The target is an XRE family transcriptional regulator from Methylobacterium.

Target sequence: MAPAKFRLDPAAPPRLTPEEEARLDAMTDAAITAAAEADPDNPPLTDEEIERGLFARDVRRTRKSLSLTQEGFAAALGIPLGTLRNWEQGRVRPDPALRALIRLVKDDPERAVRVLAVAS

Starting minibinder: MKYTLKLTDKDGKTFEFSADSLNKAVRDLLFFLLYSDEVSPEDVVIEFTADGESLGVLTAKNKEAALLIKKYAKKLQ

Here is the predicted structure of the unmutated complex.
């Protein structure tokens, strides 16, 4: 038998109140501490790893909203394909300028591609 | 101890991540959320369990879900 799957009831009331969160925190602290100490090979994701993944997701979703391949999107942006692949693989922590660029592209991807394609 | 994270998207699709470590289960769920195309960007619900007992449920908003999941998992650690 396959493992049971959880399904949301969209009419259900909210699952956690602030009071329930506090009670849950108190109940789980010892178990969480023991689990973290027992598994040094699986450290929690760092803030940097999360930031890289969020950027990768934004780039990938923006590209897919235009129905473009990685090769097509890189060409449209005027950047090397390898650079775009690094972004989507989470290998790049974006600096503020790069974040701003992708925010502008994400805001109106079709306009951004037209502007950048004319400049190339 | 077996930790299970059950992720449900707004369309009712469910995904399950189990490990002997909360850190590993959270890592697996976060990698899926960040790099998979199967999860809707709308609100997701994650239930945390240990050996079948619920540790809590987190509703994470679509645009910041990964940061909220990490933050909530740190509260559970």

All structures and binding outcomes here were computed, not measured.

In the first trial, three replacements went into the binder together: L to F at position 34, K to E at position 63 and L to F at position 67. The combination appeared highly beneficial to predicted binding and became the incumbent. In the binder's first helix, F34 kept the leucine's contacts with target G53, L54 and R60 and added I50. In the second helix, F67 still lay against target I50 and L54 and now reached D47, while E63 only grazed the target. The pose shifted, and binder R27 gained a salt bridge to target E49. The larger rings plausibly covered this hydrophobic patch better, although we cannot credit any one replacement.

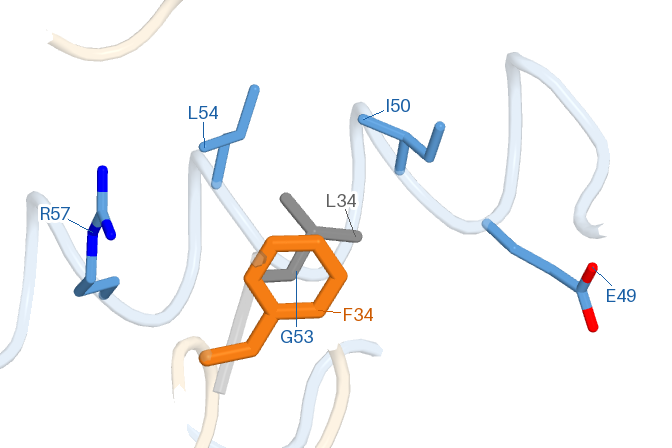
L to F at binder position 34 near target I50, G53 and L54, with the old side chain gray, the new one orange and target residues blue. Only one of the repeated predictions is pictured each time, with dashes for its possible hydrogen bonds; the description keeps to bonds found in a majority of the models.

Trial 2 changed L to D at position 55, in the binder's fourth strand. The variant showed greatly reduced predicted binding. It adopted a different pose, yet neither residue had a steady contact with the target, so the contacts offer no explanation. Perhaps the charge disturbed the binder's own fold.

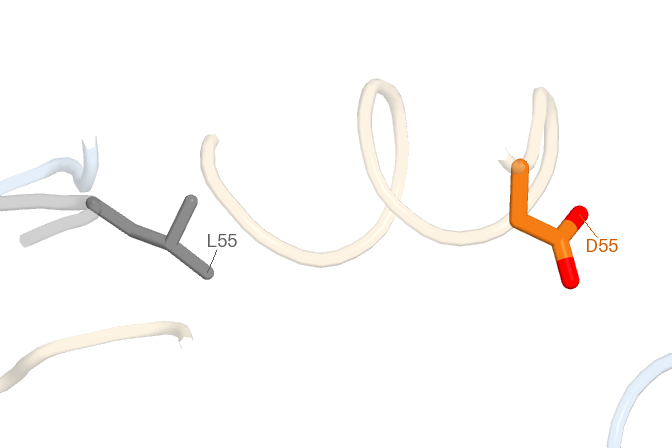
L to D at binder position 55, with the old binder laid onto the new pose and no target residue close enough to draw.

Trial 3 was D to A at position 37, in a binder loop. This was one to drop, as it was predicted to bind worse. The aspartate had formed salt bridges with target R60 and K64, whereas alanine merely brushed K64. New contacts elsewhere apparently could not make up for losing a negative charge beside two positive ones.

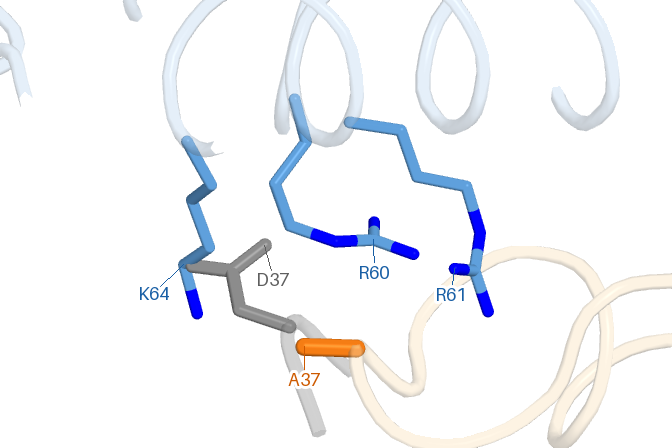
D to A at binder position 37, beside target R60, R61 and K64.

In trial 4, with Y to D at position 72, the modelled interaction suffered. In the incumbent, this second-helix tyrosine rested on target L8 and P14. Aspartate lost both and hardly reached target I32 in a shifted pose. A small, charged side chain was probably a poor substitute for a ring against those nonpolar residues.

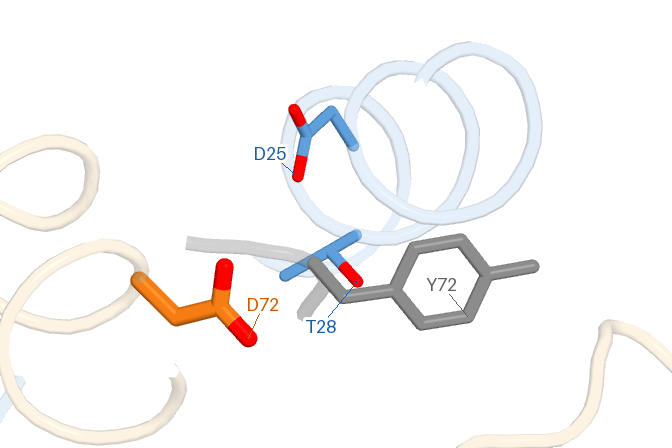
Y to D at binder position 72 near target D25 and T28, with the old binder laid onto the new pose.

Trial 5, L to Q at position 58, appeared inconsequential for predicted binding, and the incumbent stayed. This fourth-strand leucine had only skimmed target L8, and glutamine found no steady partner. There seems to have been little contact to lose.

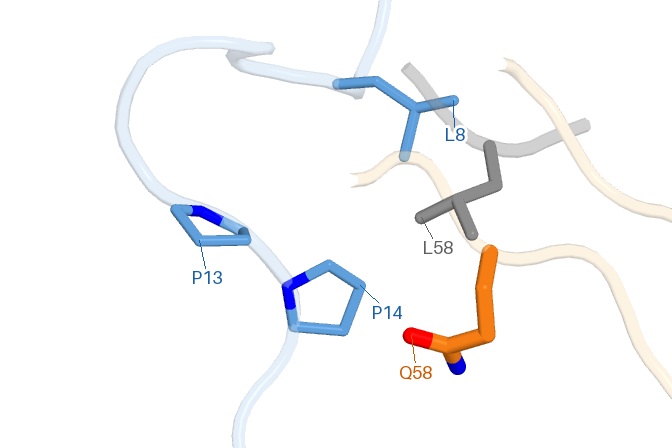
L to Q at binder position 58, near target L8, P13 and P14.

Trial 6 tried F to A at position 34. The variant showed reduced binding in the prediction. Alanine kept the contact with target G53 and the backbone hydrogen bond to R60, but no longer reached I50 or L54. Nearby, binder F31, Y35 and S36 also lost contacts. I take this as evidence that the side chain's bulk mattered, beyond what the backbone supplied.

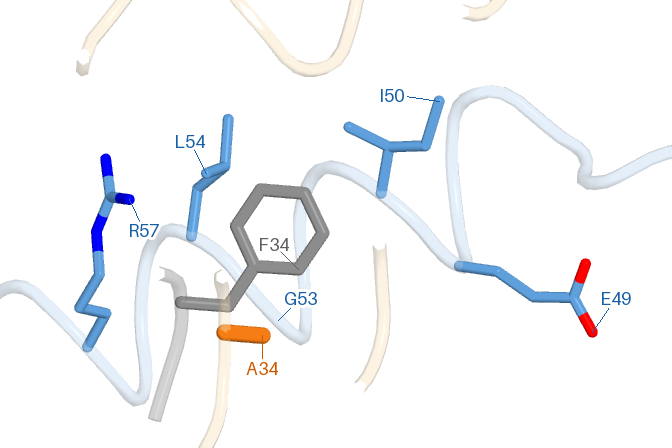
F to A at binder position 34, facing target I50, G53 and L54.

Trial 7 made the replacement F to W at position 34. It was another to drop, with weaker predicted binding. Tryptophan retained all of phenylalanine's partners and added target E49, but the pose moved and binder F67 lost target D47. The larger ring may have fitted less comfortably, so touching more residues was no guarantee of a gain.

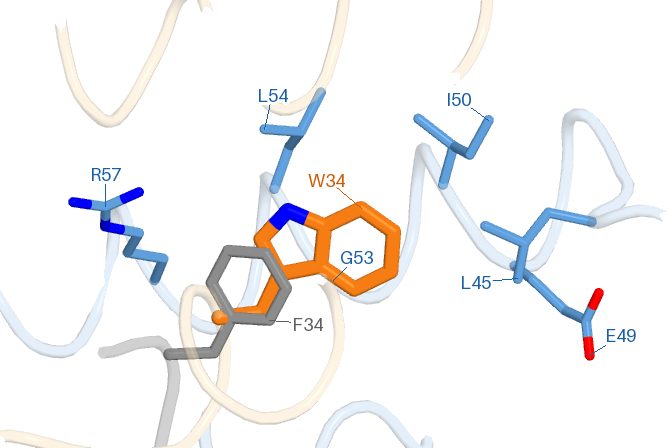
F to W at binder position 34, among target L45, E49, I50, G53 and L54.

With trial 8, E to P at position 63, the computed interaction suffered. Glutamate had lightly touched target L54 and R57, and proline settled against R57. That contact does not account for the loss. Proline may have strained the binder's second helix, or the negative charge near the arginine may have been useful.

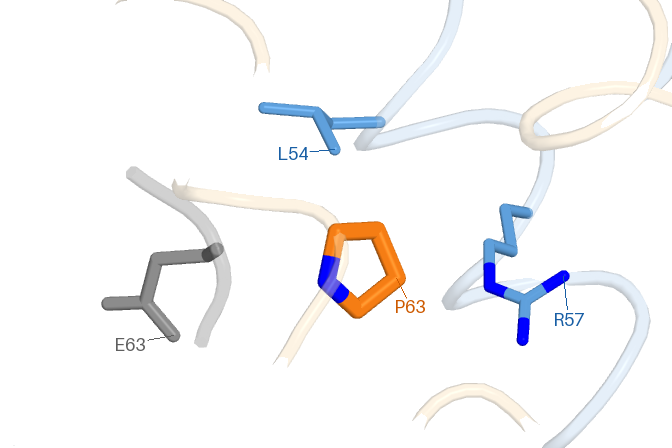
E to P at binder position 63 near target L54 and R57, with the old binder laid onto the new pose.

Trial 9, F to D at position 34, appeared severely detrimental to predicted binding. The complex could not be modelled with confidence, so we have no new contacts to examine. Presumably a carboxylate was badly suited to the nonpolar surface of target I50, G53 and L54 that the ring had covered.

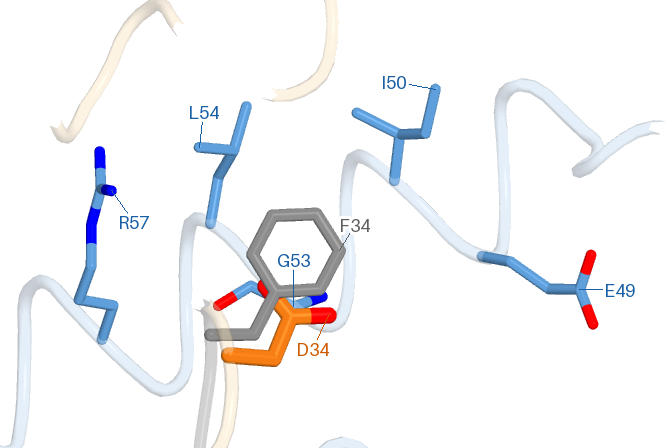
F to D at binder position 34 near target I50, G53 and L54, with the variant laid onto the earlier design's pose.

Trial 10 changed V to M at position 57, in the binder's fourth strand. The variant showed essentially unchanged predicted binding and was not kept. Both side chains made only glancing contact with target L8, so the extra length seemed to buy nothing.

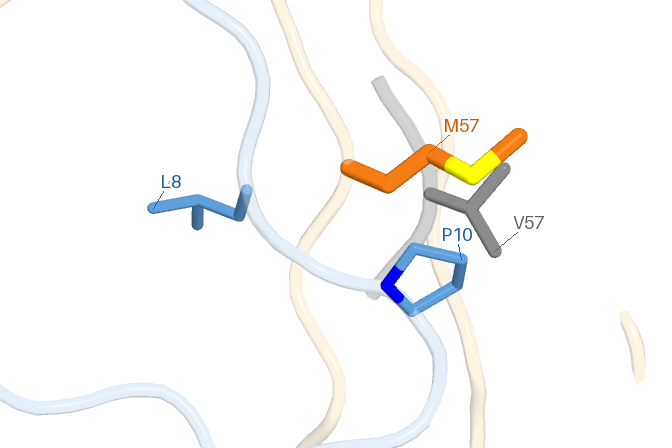
V to M at binder position 57, near target L8 and P10.

Trial 11 combined L to V at position 58, E to K at position 63 and Y to L at position 72. We can drop this one, since it was predicted to bind far worse. Binder V58 and K63 had no steady target contacts, and L72 exchanged the tyrosine's partners, target L8 and P14, for L24. Binder F67 also came away from target L54. That loosening at the hydrophobic patch may have mattered, but the blame cannot be divided among the replacements.

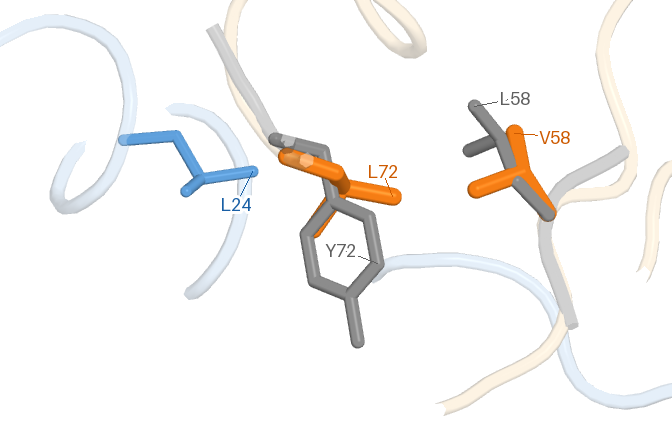
Y to L at binder position 72 and L to V at position 58, with target L24 and the old binder laid onto the new pose.

Trial 12 brought together E to K at position 63, K to E at position 71 and Y to L at position 72. The predicted interaction suffered. Binder K63 grazed the same residues as the glutamate had, E71 lost the lysine's contact with target L24, and L72 moved to target L16. Binder N23 also lost its hydrogen bond to the backbone of target N42. Any of these changes could have contributed.

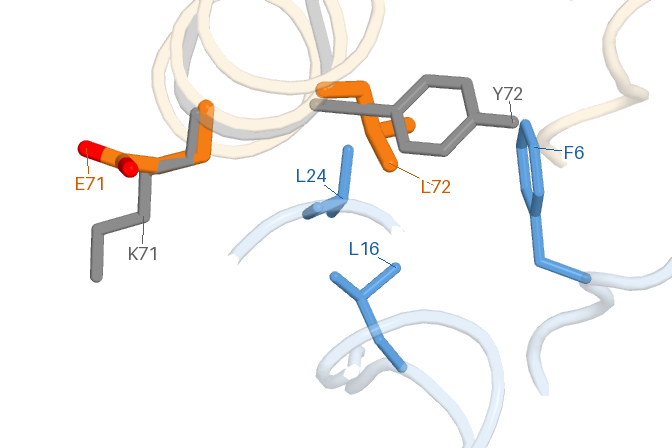
Y to L at binder position 72 and K to E at position 71 near target F6, L16 and L24, with the old binder laid onto the new pose.

In trial 13, the replacements were E to K at position 63, F to G at position 67 and K to Q at position 70. Together they appeared detrimental to predicted binding. Binder K63 still made only light contact, while glycine gave up the ring's packing against target D47, I50 and L54. Glutamine kept the hydrogen bond to the backbone of target L45, but lost the D47 salt bridge and the I50 contact. The second helix had probably lost much of its grip, though no replacement was tested alone.

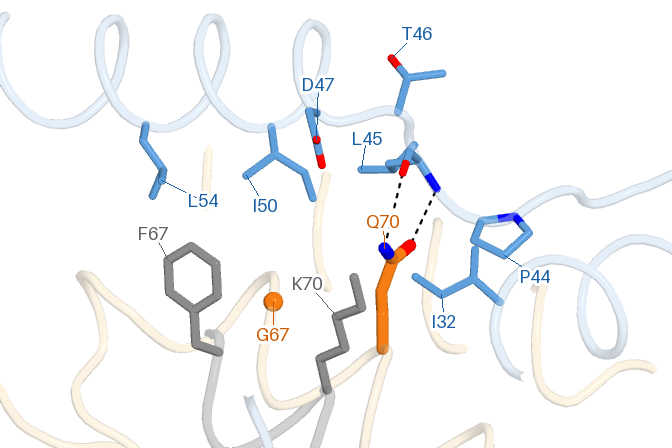
K to Q at binder position 70 and F to G at position 67, near target L45, D47, I50 and L54.

Trial 14 was L to F at position 58. The variant showed improved predicted binding and became the new incumbent. The ring itself only brushed target P14, where leucine had brushed L8. As the pose shifted, however, binder L30 came to rest on target I50, and binder R27 gained packing against target N42 while losing its salt bridge to E49. The benefit may have been indirect, since the ring's own contact hardly explains it.

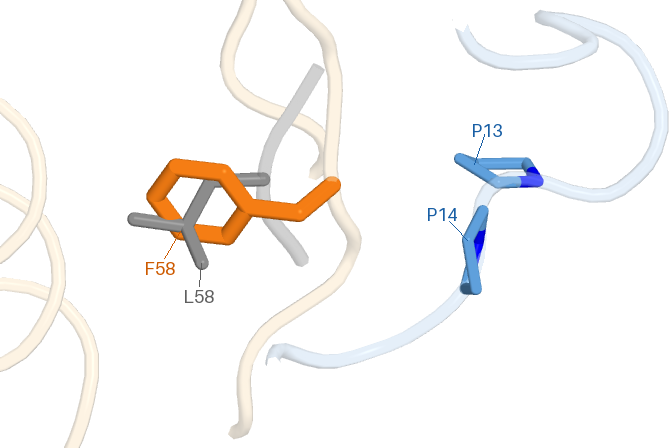
L to F at binder position 58 near target P13 and P14, with the old binder laid onto the new pose.

Trial 15 changed A to L at position 66, in the second helix. It was one to drop, with far weaker binding predicted. Alanine had just reached target I50, whereas leucine pressed against target R57. Binder L30 lost I50, and binder L33 lost its backbone hydrogen bond to R57. I suspect the added bulk pushed the binder out of its close fit.

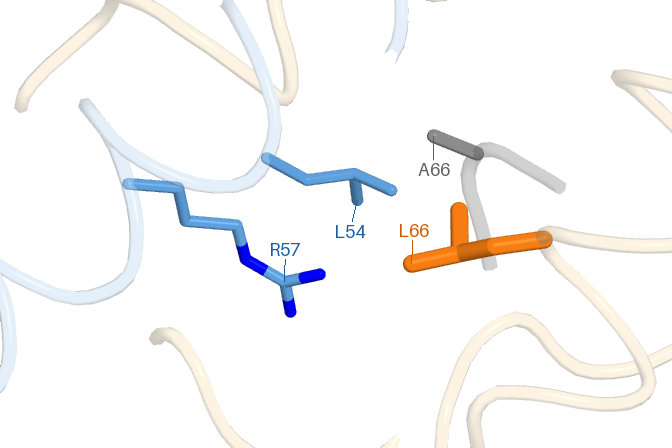
A to L at binder position 66 near target L54 and R57, with the old binder laid onto the new pose.

Trial 16 combined F to Y at position 34, T to W at position 59 and K to Y at position 75. The predicted interaction suffered badly, and no reliable pose emerged. In the incumbent, binder T59 had lightly touched target P13, P14 and R15, and binder K75 had skimmed target L24. A hydroxyl on the hydrophobic patch under position 34 could have been costly, but so could either of the other new rings.

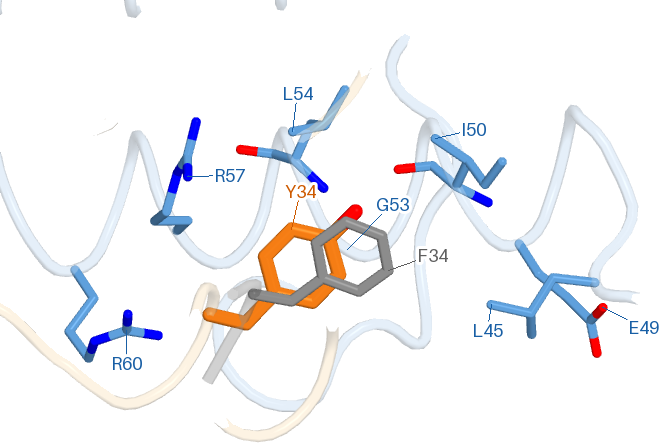
F to Y at binder position 34 near target I50, G53 and L54, with the variant laid onto the earlier design's pose.

Trial 17 introduced A to E at position 60, N to H at position 62 and K to H at position 70. The set appeared strongly detrimental to predicted binding. Binder position 60 had no steady contact before or after, and H62 kept a hydrogen bond to target R57 while adding one to R61. H70 retained only target I50, losing the lysine's contacts with L45 and T46 and its salt bridge to D47. As in trial 13, this hints that the long, charged lysine was valuable, without isolating it.

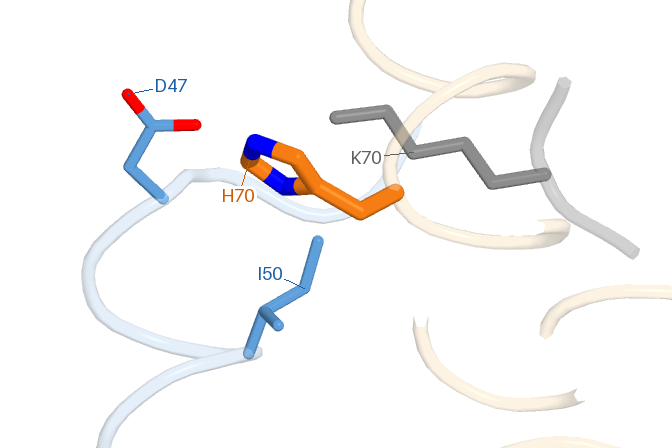
K to H at binder position 70 near target D47 and I50, with the old binder laid onto the new pose.

Trial 18 was R to Y at position 27, in the first helix. The variant showed about the same predicted binding, so the incumbent remained. Tyrosine still lay against target L45, but lost the arginine's packing on N42 and its hydrogen bond to the backbone of P43. New contacts, from binder S21 to target N42 and binder L68 to target E21, may have compensated.

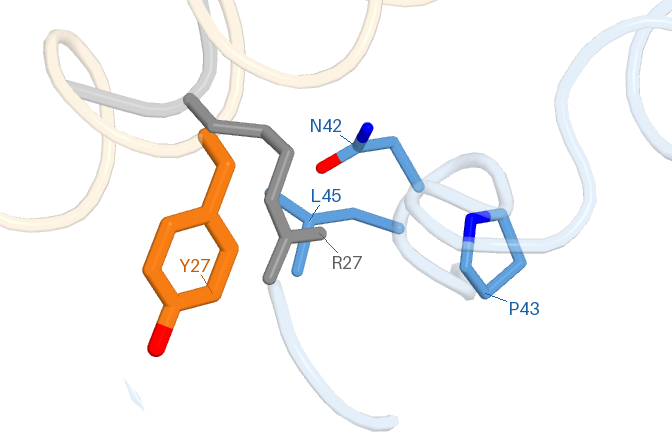
R to Y at binder position 27, near target N42, P43 and L45.

The best design overall came from trial 14. It carried L to F at positions 34, 58 and 67, and K to E at position 63. It had a confidently modelled interface and was predicted to bind far better than the starting design.

Final sequence: MKYTLKLTDKDGKTFEFSADSLNKAVRDLLFFLFYSDEVSPEDVVIEFTADGESLGVFTAKNEEAAFLIKKYAKKLQ

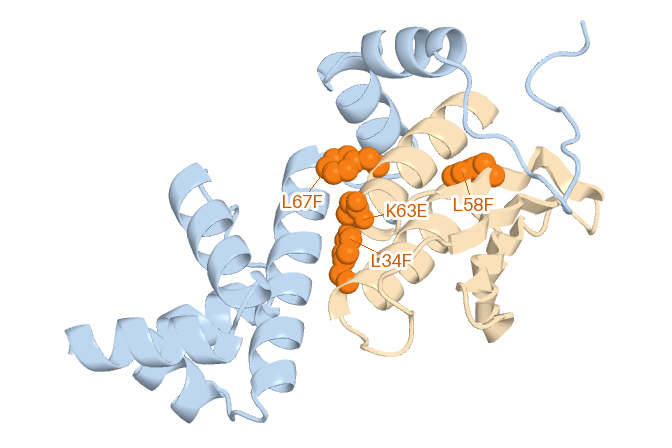
The whole final complex, with the target pale blue, the binder pale orange and side chains that differ from the start as orange spheres.

So what does this target want? The predictions favored hydrophobic coverage of target L45, I50, G53 and L54, supplied by binder L30, F31, F34 and F67. The clearest preference was at position 34, where phenylalanine outperformed the smaller alanine, the larger tryptophan and especially the charged aspartate.

Around that patch, they favored complementary charges: an aspartate at binder position 37 for target R60 and K64 and, less certainly, a lysine at position 70 for target D47. Toward the target's N-terminal end, they favored tyrosine at binder position 72 and phenylalanine at position 58, although the latter may have acted through the pose. Binder positions 27 and 57 tolerated the replacements tried.

Finally, the predictions argued against added bulk at binder position 66, proline at position 63, and aspartate at position 72 or 55, even though position 55 had no steady contact with the target.